The target is the gamma-glutamylcyclotransferase AIG2-like domain-containing protein from Wenyingzhuangia.

Target sequence: MYKLFTYGTLQDETVQQMLFNKKIKGIPDSIIGFDKKEINLEGNIYPILIKNQKSLEKIKGTCYNLSESDILICDEYEGCEYKRITTKLTSGIKAWVYISSKE

Starting nanobody sequence: QVQLQESGGGLVQAGGSLRLSCAASGSFRDLQIAGWYRQAPGKQRELVAAISRRGRGNYANSVKGRFTISRDNAANTVYLQMNSLKPEDTAVYYCNVLVRDEFGFHVLYWGQGTQVTVSS

Modelled complex:
């Protein structure tokens, strides 16, 4: 079983149904060590995360328990623009998170 | 922003076939996953089929073996071939797409819906 933390579209039940043909229950959690900024693009507000190891701001999201087949589907969904790393959530749980492949 | 153009619905007798299409246009990097939901009167909207960027399809049990989802990536268009239609398939069918926009974010869009009516 893989623990995956996400703050983005994987939390959307419609997206889950399209990706996995099921809805997945998760547990609210958060991460620190990032700054969350908002950019306005053509009237839509988008959050972006910028790595900042000194930041104590909690970035809210959801932690899911995924099967190996489900995490591979997530890898395909995120594509080559993202990579998985492990991190410690504020709850103390170790989980995977997707970050930009370009650093 | 993304626009969805849906077509292919209508009235058909049981046992017949229809092909729905949904063309995505506008500003986005690529169409990641696309699918069809349907909603019958008095029922909740349900997933019918979805197809990944690489062409992997998944289907609701009620349509498996009768419906086929496919996509044309050059045209950013998704198709739902519906065969052996039953009166229970009567619903408004909504195309939906998940795109990666020009800034790398995933954004979900819904079509306006297409009526499919299957008479006995």
């Amino acid at each position: 079983m893989y623990k995956l933390f996400t703050y983005g579209t994987l939390q959307d039940e419609t997206v889950q149904q399209m990706l996995f043909n099921k809805k997945i229950k998760g547990i609210p959690d958060s991460i620190i060590g990032f700054d969350k900024k908002e950019i306005n693009l053509e009237g839509n507000i988008y959050p972006i995360l910028i790595k900042n190891q000194k930041s104590l701001e909690k970035i809210k999201g959801t932690c899911y328990n995924l099967s190996e087949s489900d995490i591979l589907i997530c890898d395909e969904y995120e594509g080559c623009e993202y990579k998985r790393i492990t991190t410690k959530l504020t709850s103390g749980i170790k989980a995977w998170v997707y970050i930009s492949s370009k650093e | 922003q993304v626009q969805l153009q849906e077509s292919g619905g209508g009235l058909v007798q049981a046992g017949g076939s229809l092909r729905l299409s949904c063309a995505a246009s506008g500003s986005f990097r690529d169409l990641q996953i696309a699918g069809w939901y349907r909603q019958a009167p008095g029922k909740q909207r349900e997933l019918v089929a979805a197809i990944s960027r690489r062409g992997r399809g998944n289907y609701a049990n009620s349509v498996k073996g009768r419906f086929t989802i496919s996509r044309d990536n050059a045209a950013n268009t998704v198709y739902l071939q519906m065969n052996s239609l039953k009166p229970e398939d009567t619903a408004v069918y909504y195309c939906n797409v998940l795109v990666r926009d020009e800034f790398g974010f995933h954004v979900l869009y819904w079509g306006q819906g297409t009526q499919v009516t299957v008479s006995s």

All structures and effects on binding described here are computational predictions, not measurements.

## Candidate 1: L98V

In the binder's CDR3, L98 rests against target V15 and Y77. Seemingly, the L98V variant has a higher predicted affinity than the parent sequence. Valine keeps the contact with Y77 but gives up V15, and binder L108 leaves target T14. These losses do not explain the gain, although the shorter, β-branched side chain may suit the local backbone better. L98V is carried forward.

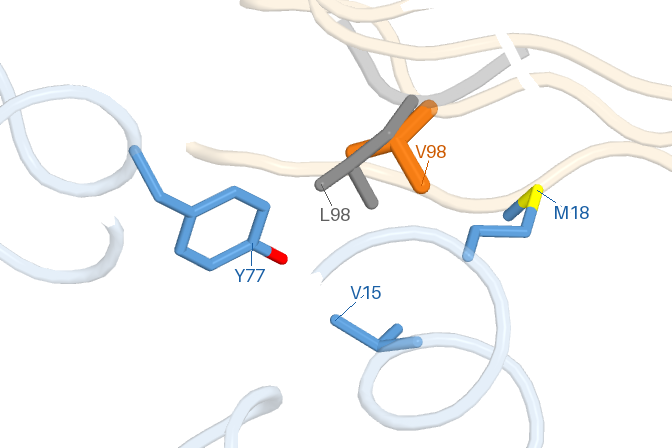
L98V beside target V15, M18 and Y77, with the old side chain in gray, the new in orange and target residues in blue. Here and below, any dashes link polar atoms that lie close in one sampled model; the discussion ignores those that don't recur across predictions.

## Candidate 2: R100K

Binder R100, in CDR3, hydrogen-bonds to the backbone of target E78 and lies against E81. Predicted binding after R100K is about the same. Lysine exchanges these interactions for a salt bridge with E81, while binder R54 gains one with target E76. The gains plausibly balance the losses, and R100 stays.

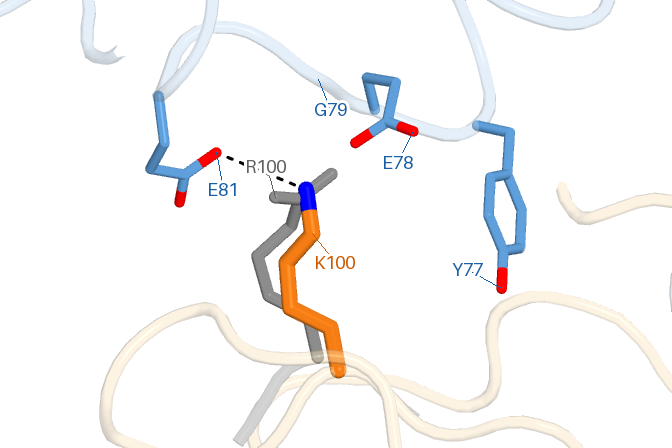
R100K with target Y77, E78, G79 and E81.

## Candidate 3: Q32P

In CDR1, binder Q32 only grazes target E76 and Y77. The binder carrying Q32P is predicted to outperform the parent sequence. Proline settles against target Y77, as does binder I33, and the backbone of binder G104 gains a hydrogen bond to target Y82. The proline ring probably offers the tyrosine a compact nonpolar surface while also stiffening the loop. The parent sequence becomes Q32P/L98V.

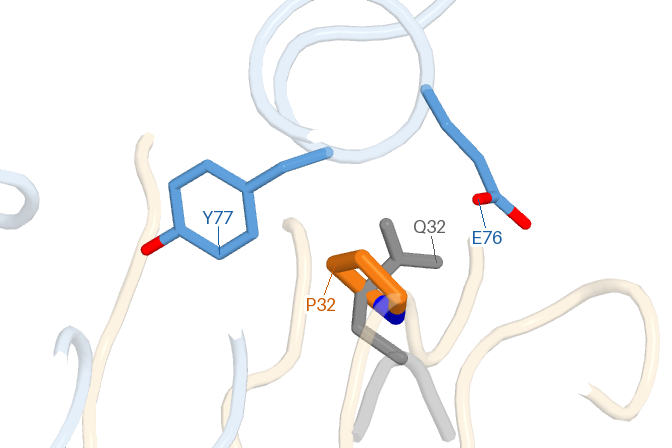
Q32P with target E76 and Y77.

## Candidate 4: F105V

The ring of binder F105, in CDR3, lies against target Y46 and I48. F105V seems to leave computed affinity intact. Valine reaches the same strand residues, and binder F103 picks up target I39. Binder D101 loses its hydrogen bond to Y46, while binder E102 no longer sits near the like-charged target E42. A smaller hydrophobic group appears sufficient, but the replacement is not adopted.

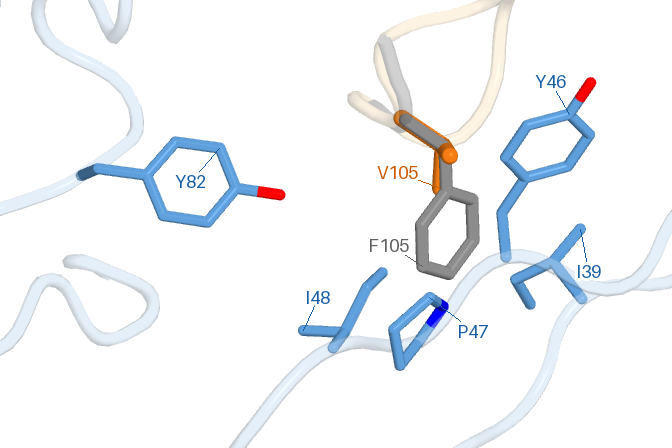
F105V with target I39, Y46, P47, I48 and Y82.

## Candidate 5: R100K

In the present parent sequence, binder R100 forms a salt bridge with target E81 as well as its hydrogen bond to the E78 backbone. Calculations indicate that R100K is roughly neutral toward complex formation. Lysine preserves both interactions, suggesting that either flexible cation suits this acidic patch. Elsewhere, binder R54 pairs with target E76, and binder G104 loses its bond to target Y82. Arginine is retained.

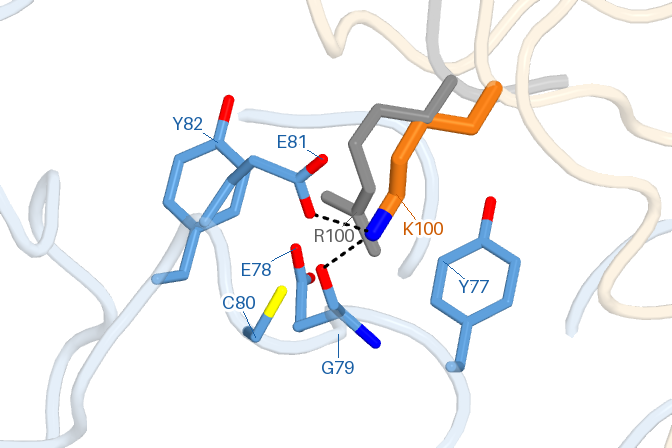
R100K with the target segment from Y77 to Y82.

## Candidate 6: E102H

Binder E102, in CDR3, holds its negative charge near that of target E42. The predicted affinity of the E102H variant is seemingly the same as that of the parent sequence. Histidine removes the like-charge pairing but finds no lasting contact. Any repulsion is therefore probably mild, perhaps because water screens it. E102 remains.

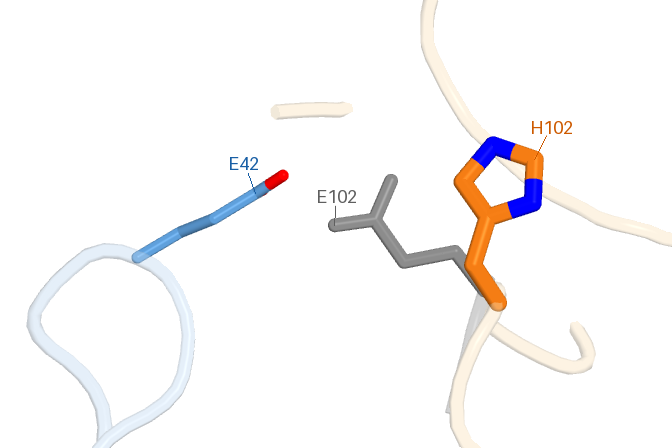
E102H with target E42.

## Candidate 7: R29F

From CDR1, binder R29 forms a salt bridge with target E81. Modelled binding after R29F is weaker. Phenylalanine cannot pair with the carboxylate and makes no persistent contact of its own. The lost electrostatic attraction is the likely cause, and R29 is kept.

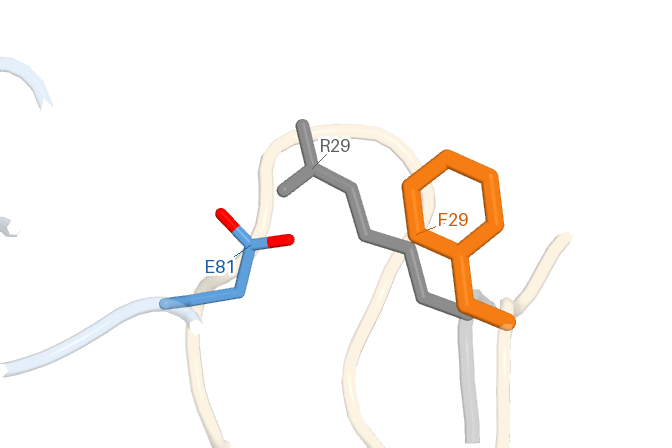
R29F with target E81.

## Candidate 8: S52H

Binder S52, in CDR2, hydrogen-bonds to E76 on a target helix. With S52H, the binder roughly matches the parent sequence in predicted binding. Histidine bonds instead to the backbone of target L19 and touches L19 and I73, while binder R100 meets target Y82. The new hydrogen bond may compensate for the old, and the parent sequence is unchanged.

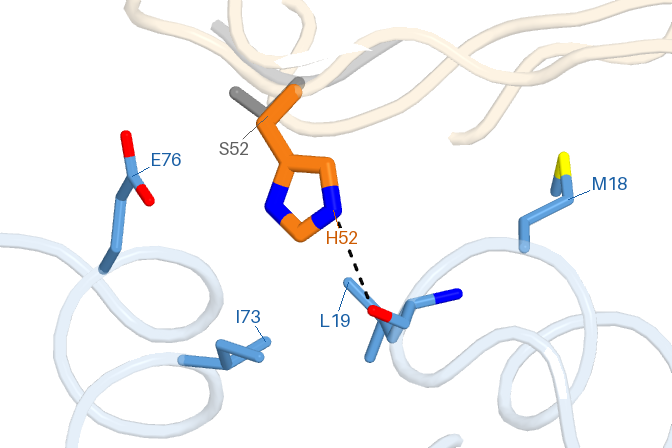
S52H with target M18, L19, I73 and E76.

## Candidate 9: F103Y

In CDR3, binder F103 leans on the target strand residue L41. F103Y appears to leave predicted affinity much as it was. Tyrosine maintains that contact and adds packing and a hydrogen bond with target E42. A bond to a loop carboxylate may yield little net energy when both partners could equally bond to water. The replacement is not kept.

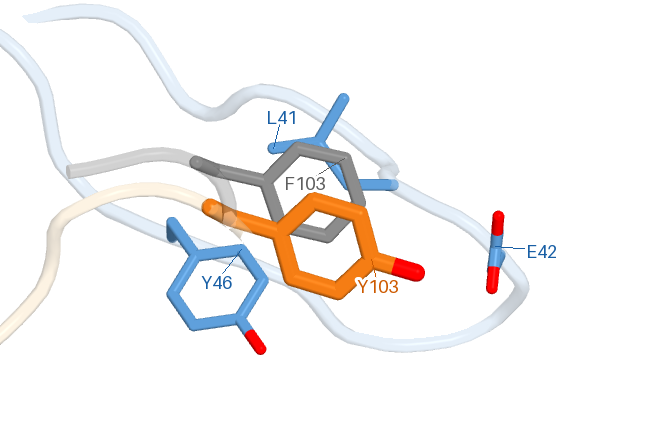
F103Y with target L41, E42 and Y46.

## Candidate 10: G35W

Binder G35, at the end of CDR1, makes only glancing contact with target M18. Calculations indicate that G35W strongly disfavors complex formation. The variant cannot be placed reliably on the target, so no new contacts can be assigned. A reasonable inference is that glycine leaves room for M18, which an indole ring would crowd out. G35 stays.

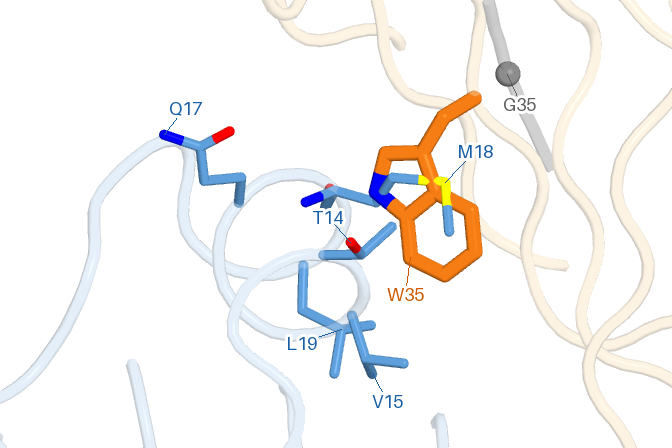
G35W superimposed on the parent sequence's pose, with target T14, V15, Q17, M18 and L19.

## Candidate 11: S52I

This replacement puts isoleucine where binder S52 hydrogen-bonds to target E76. Compared with the parent sequence, the S52I variant has a lower computed affinity. Isoleucine touches E76 without bonding to it. Binder R53 gains a hydrogen bond to the target Y77 backbone and binder R100 contacts target Y82, apparently without making up the deficit. Since histidine is tolerated, the position seems to need a hydrogen-bonding group more than a small one. S52 is retained.

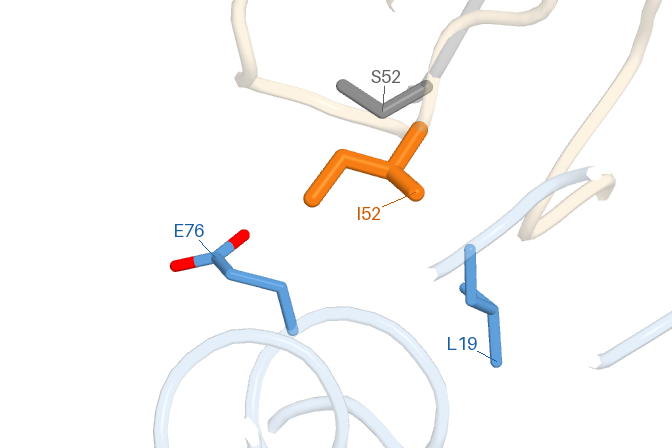
S52I with target L19 and E76.

## Candidate 12: D101W

Binder D101, in CDR3, forms a hydrogen bond with target Y46. Binding after D101W is predicted to be about the same. Tryptophan lies against target L41 instead, and binder Q1 and L108 reach target E42 and T14, respectively. Meanwhile, binder F103 leaves L41, binder R100 loses its bond to the target E78 backbone, and binder E102 no longer approaches E42. The rearrangement appears to break even and is not carried forward.

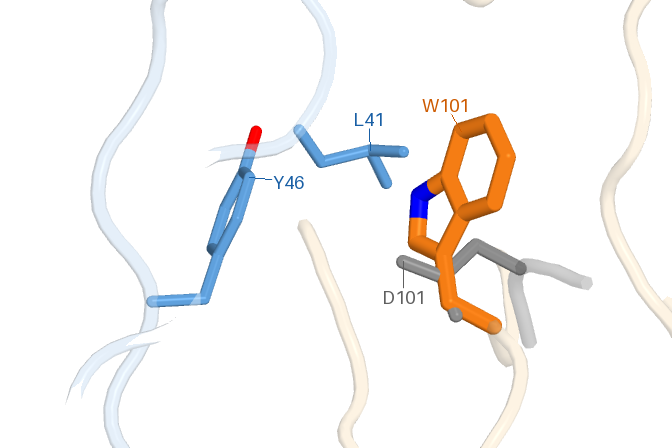
D101W with target L41 and Y46.

## Candidate 13: G35D

Here aspartate replaces binder G35, which just brushes target M18. The binder carrying G35D falls far short of the parent sequence in predicted binding, and no dependable bound arrangement emerges. Aspartate is much smaller than tryptophan, so the shared outcome suggests that even modest bulk is unwelcome, although burying a charge beside methionine could add its own penalty. Glycine is kept.

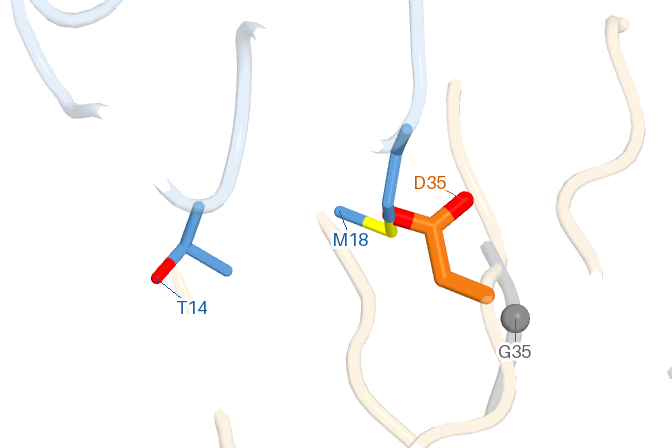
G35D superimposed on the parent sequence's pose, with target T14 and M18.

## Candidate 14: P32D

Binder P32 sits against target Y77. P32D seems to diminish modelled affinity. Aspartate scarcely reaches the tyrosine, and the losses spread: binder N58 gives up its hydrogen bond to the target L19 backbone, binder G104 its bond to target Y82, and binder H106 its contact with target E78. Like glutamine, aspartate presumably lacks the nonpolar surface and rigidity that proline supplies. P32 remains.

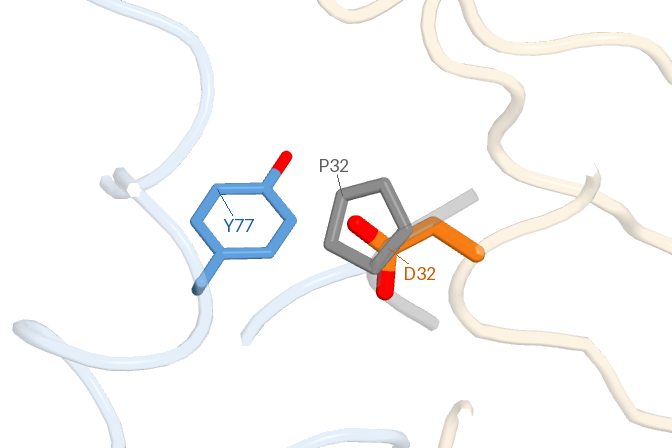
P32D with target Y77.

## Candidate 15: I33V

In CDR1, binder I33 nestles among target M18, L19 and Y77. By calculation, I33V is essentially neutral toward complex formation. Valine keeps the same partners, although binder F105 loses touch with target I48. This hydrophobic patch apparently accepts either β-branched side chain, and the parent sequence keeps isoleucine.

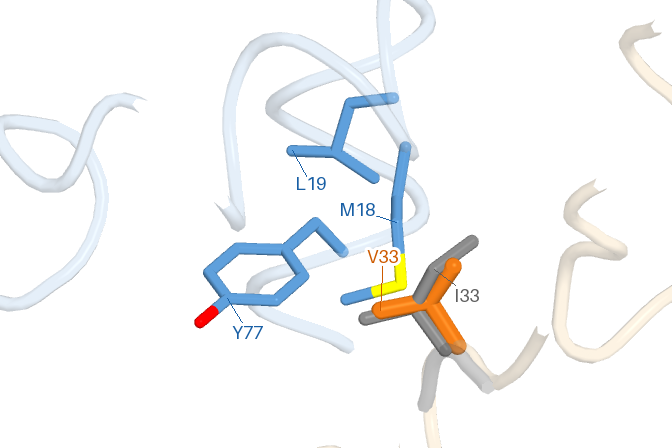
I33V with target M18, L19 and Y77.

## Candidate 16: R54G

Binder R54, in CDR2, lies along target E76 and hydrogen-bonds to it through its own backbone. The R54G variant's expected affinity is about equal to that of the parent sequence. Glycine loses the packing but preserves the backbone bond, which suggests that the arginine side chain contributes little. The replacement is not adopted.

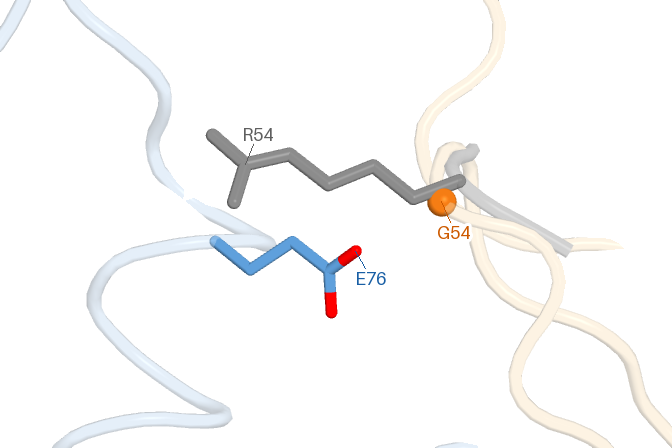
R54G with target E76.

## Candidate 17: D30Y

Binder D30, in CDR1, has no consistent partner on the target. Predicted binding after D30Y is stronger. Tyrosine both rests against target E81 and hydrogen-bonds to it, and binder R100 gains contact with target Y82. Backbone-mediated bonds from binder R53 to target E76 and from binder G104 to Y82 are lost. The benefit probably comes from exchanging a negative charge near an acidic surface for a neutral donor long enough to reach it. D30Y joins the parent sequence.

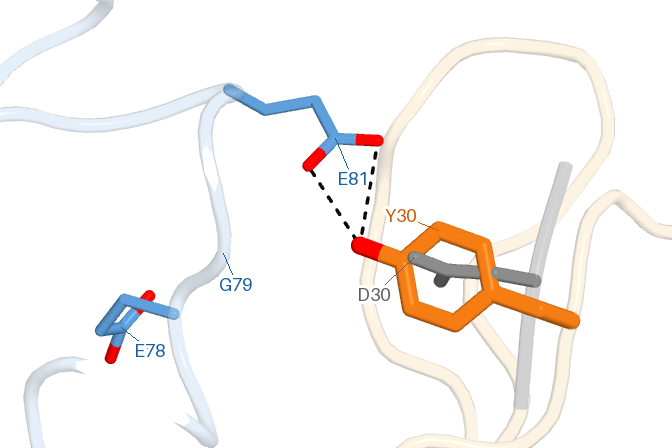
D30Y with target E78, G79 and E81.

## Candidate 18: F105V

With Y30 in place, binder F105 contacts target I39, Y46 and I48. The binder carrying F105V approximately matches the parent sequence in computed binding. Valine retains Y46 and I48 but not I39, while binder H106 and V107 gain contacts with target T9 and Y46, respectively. Binder E102 and F103 both withdraw from target E42. The loop seems able to adjust around a smaller hydrophobic residue, and F105 stays.

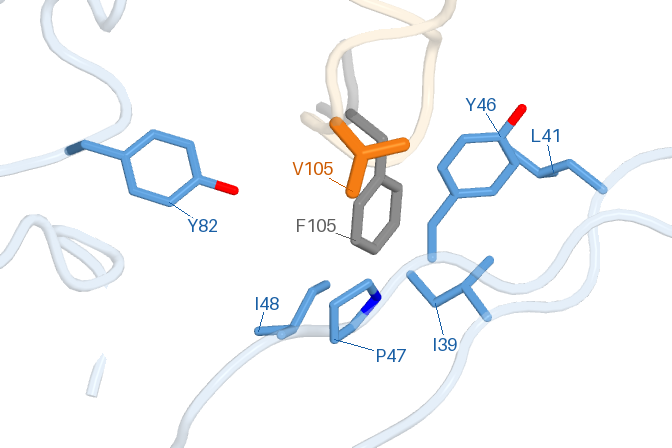
F105V with target I39, L41, Y46, P47, I48 and Y82.

## What the predictions favor

The best design is D30Y/Q32P/L98V. It is predicted to bind far better than the starting nanobody, with moderate confidence in the modelled interface.

Final sequence: QVQLQESGGGLVQAGGSLRLSCAASGSFRYLPIAGWYRQAPGKQRELVAAISRRGRGNYANSVKGRFTISRDNAANTVYLQMNSLKPEDTAVYYCNVVVRDEFGFHVLYWGQGTQVTVSS

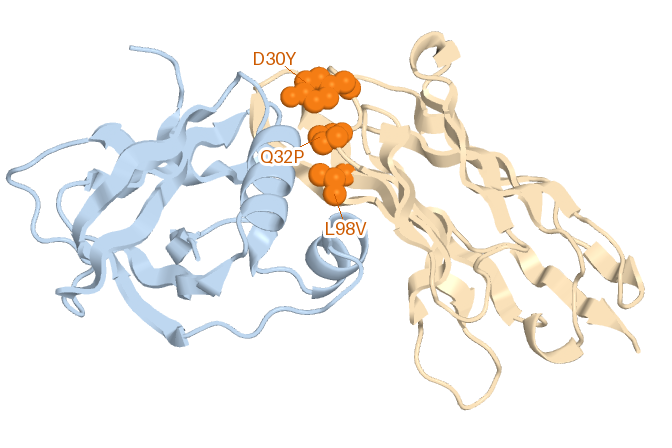
The final complex, with the target in pale blue, the binder in pale orange and the side chains of D30Y/Q32P/L98V as orange spheres.

The predictions favor a binder that meets target Y77 and the adjoining M18 and L19 with compact nonpolar side chains: proline at 32, isoleucine or valine at 33, and valine at 98. They also favor glycine at binder position 35, probably to leave space for M18. Binder Y37, L47, A50, N58, N96 and W110 contact the same target helix, although their contributions are untested.

The acidic target surface from E76 to E81 is best matched by cations and hydrogen-bond donors, namely arginine at binder position 29, tyrosine at 30, arginine or lysine at 100, and serine or histidine at 52. The part of CDR3 facing target L41, E42, Y46 and I48 is more permissive, as the replacements tried at 101, 102, 103 and 105 change predicted binding little, even when they add contacts.

The changes to avoid, on these predictions, are an aromatic ring in place of the cation at binder position 29, a polar residue such as aspartate at 32, a purely hydrophobic residue at 52 and, above all, bulk or negative charge at 35.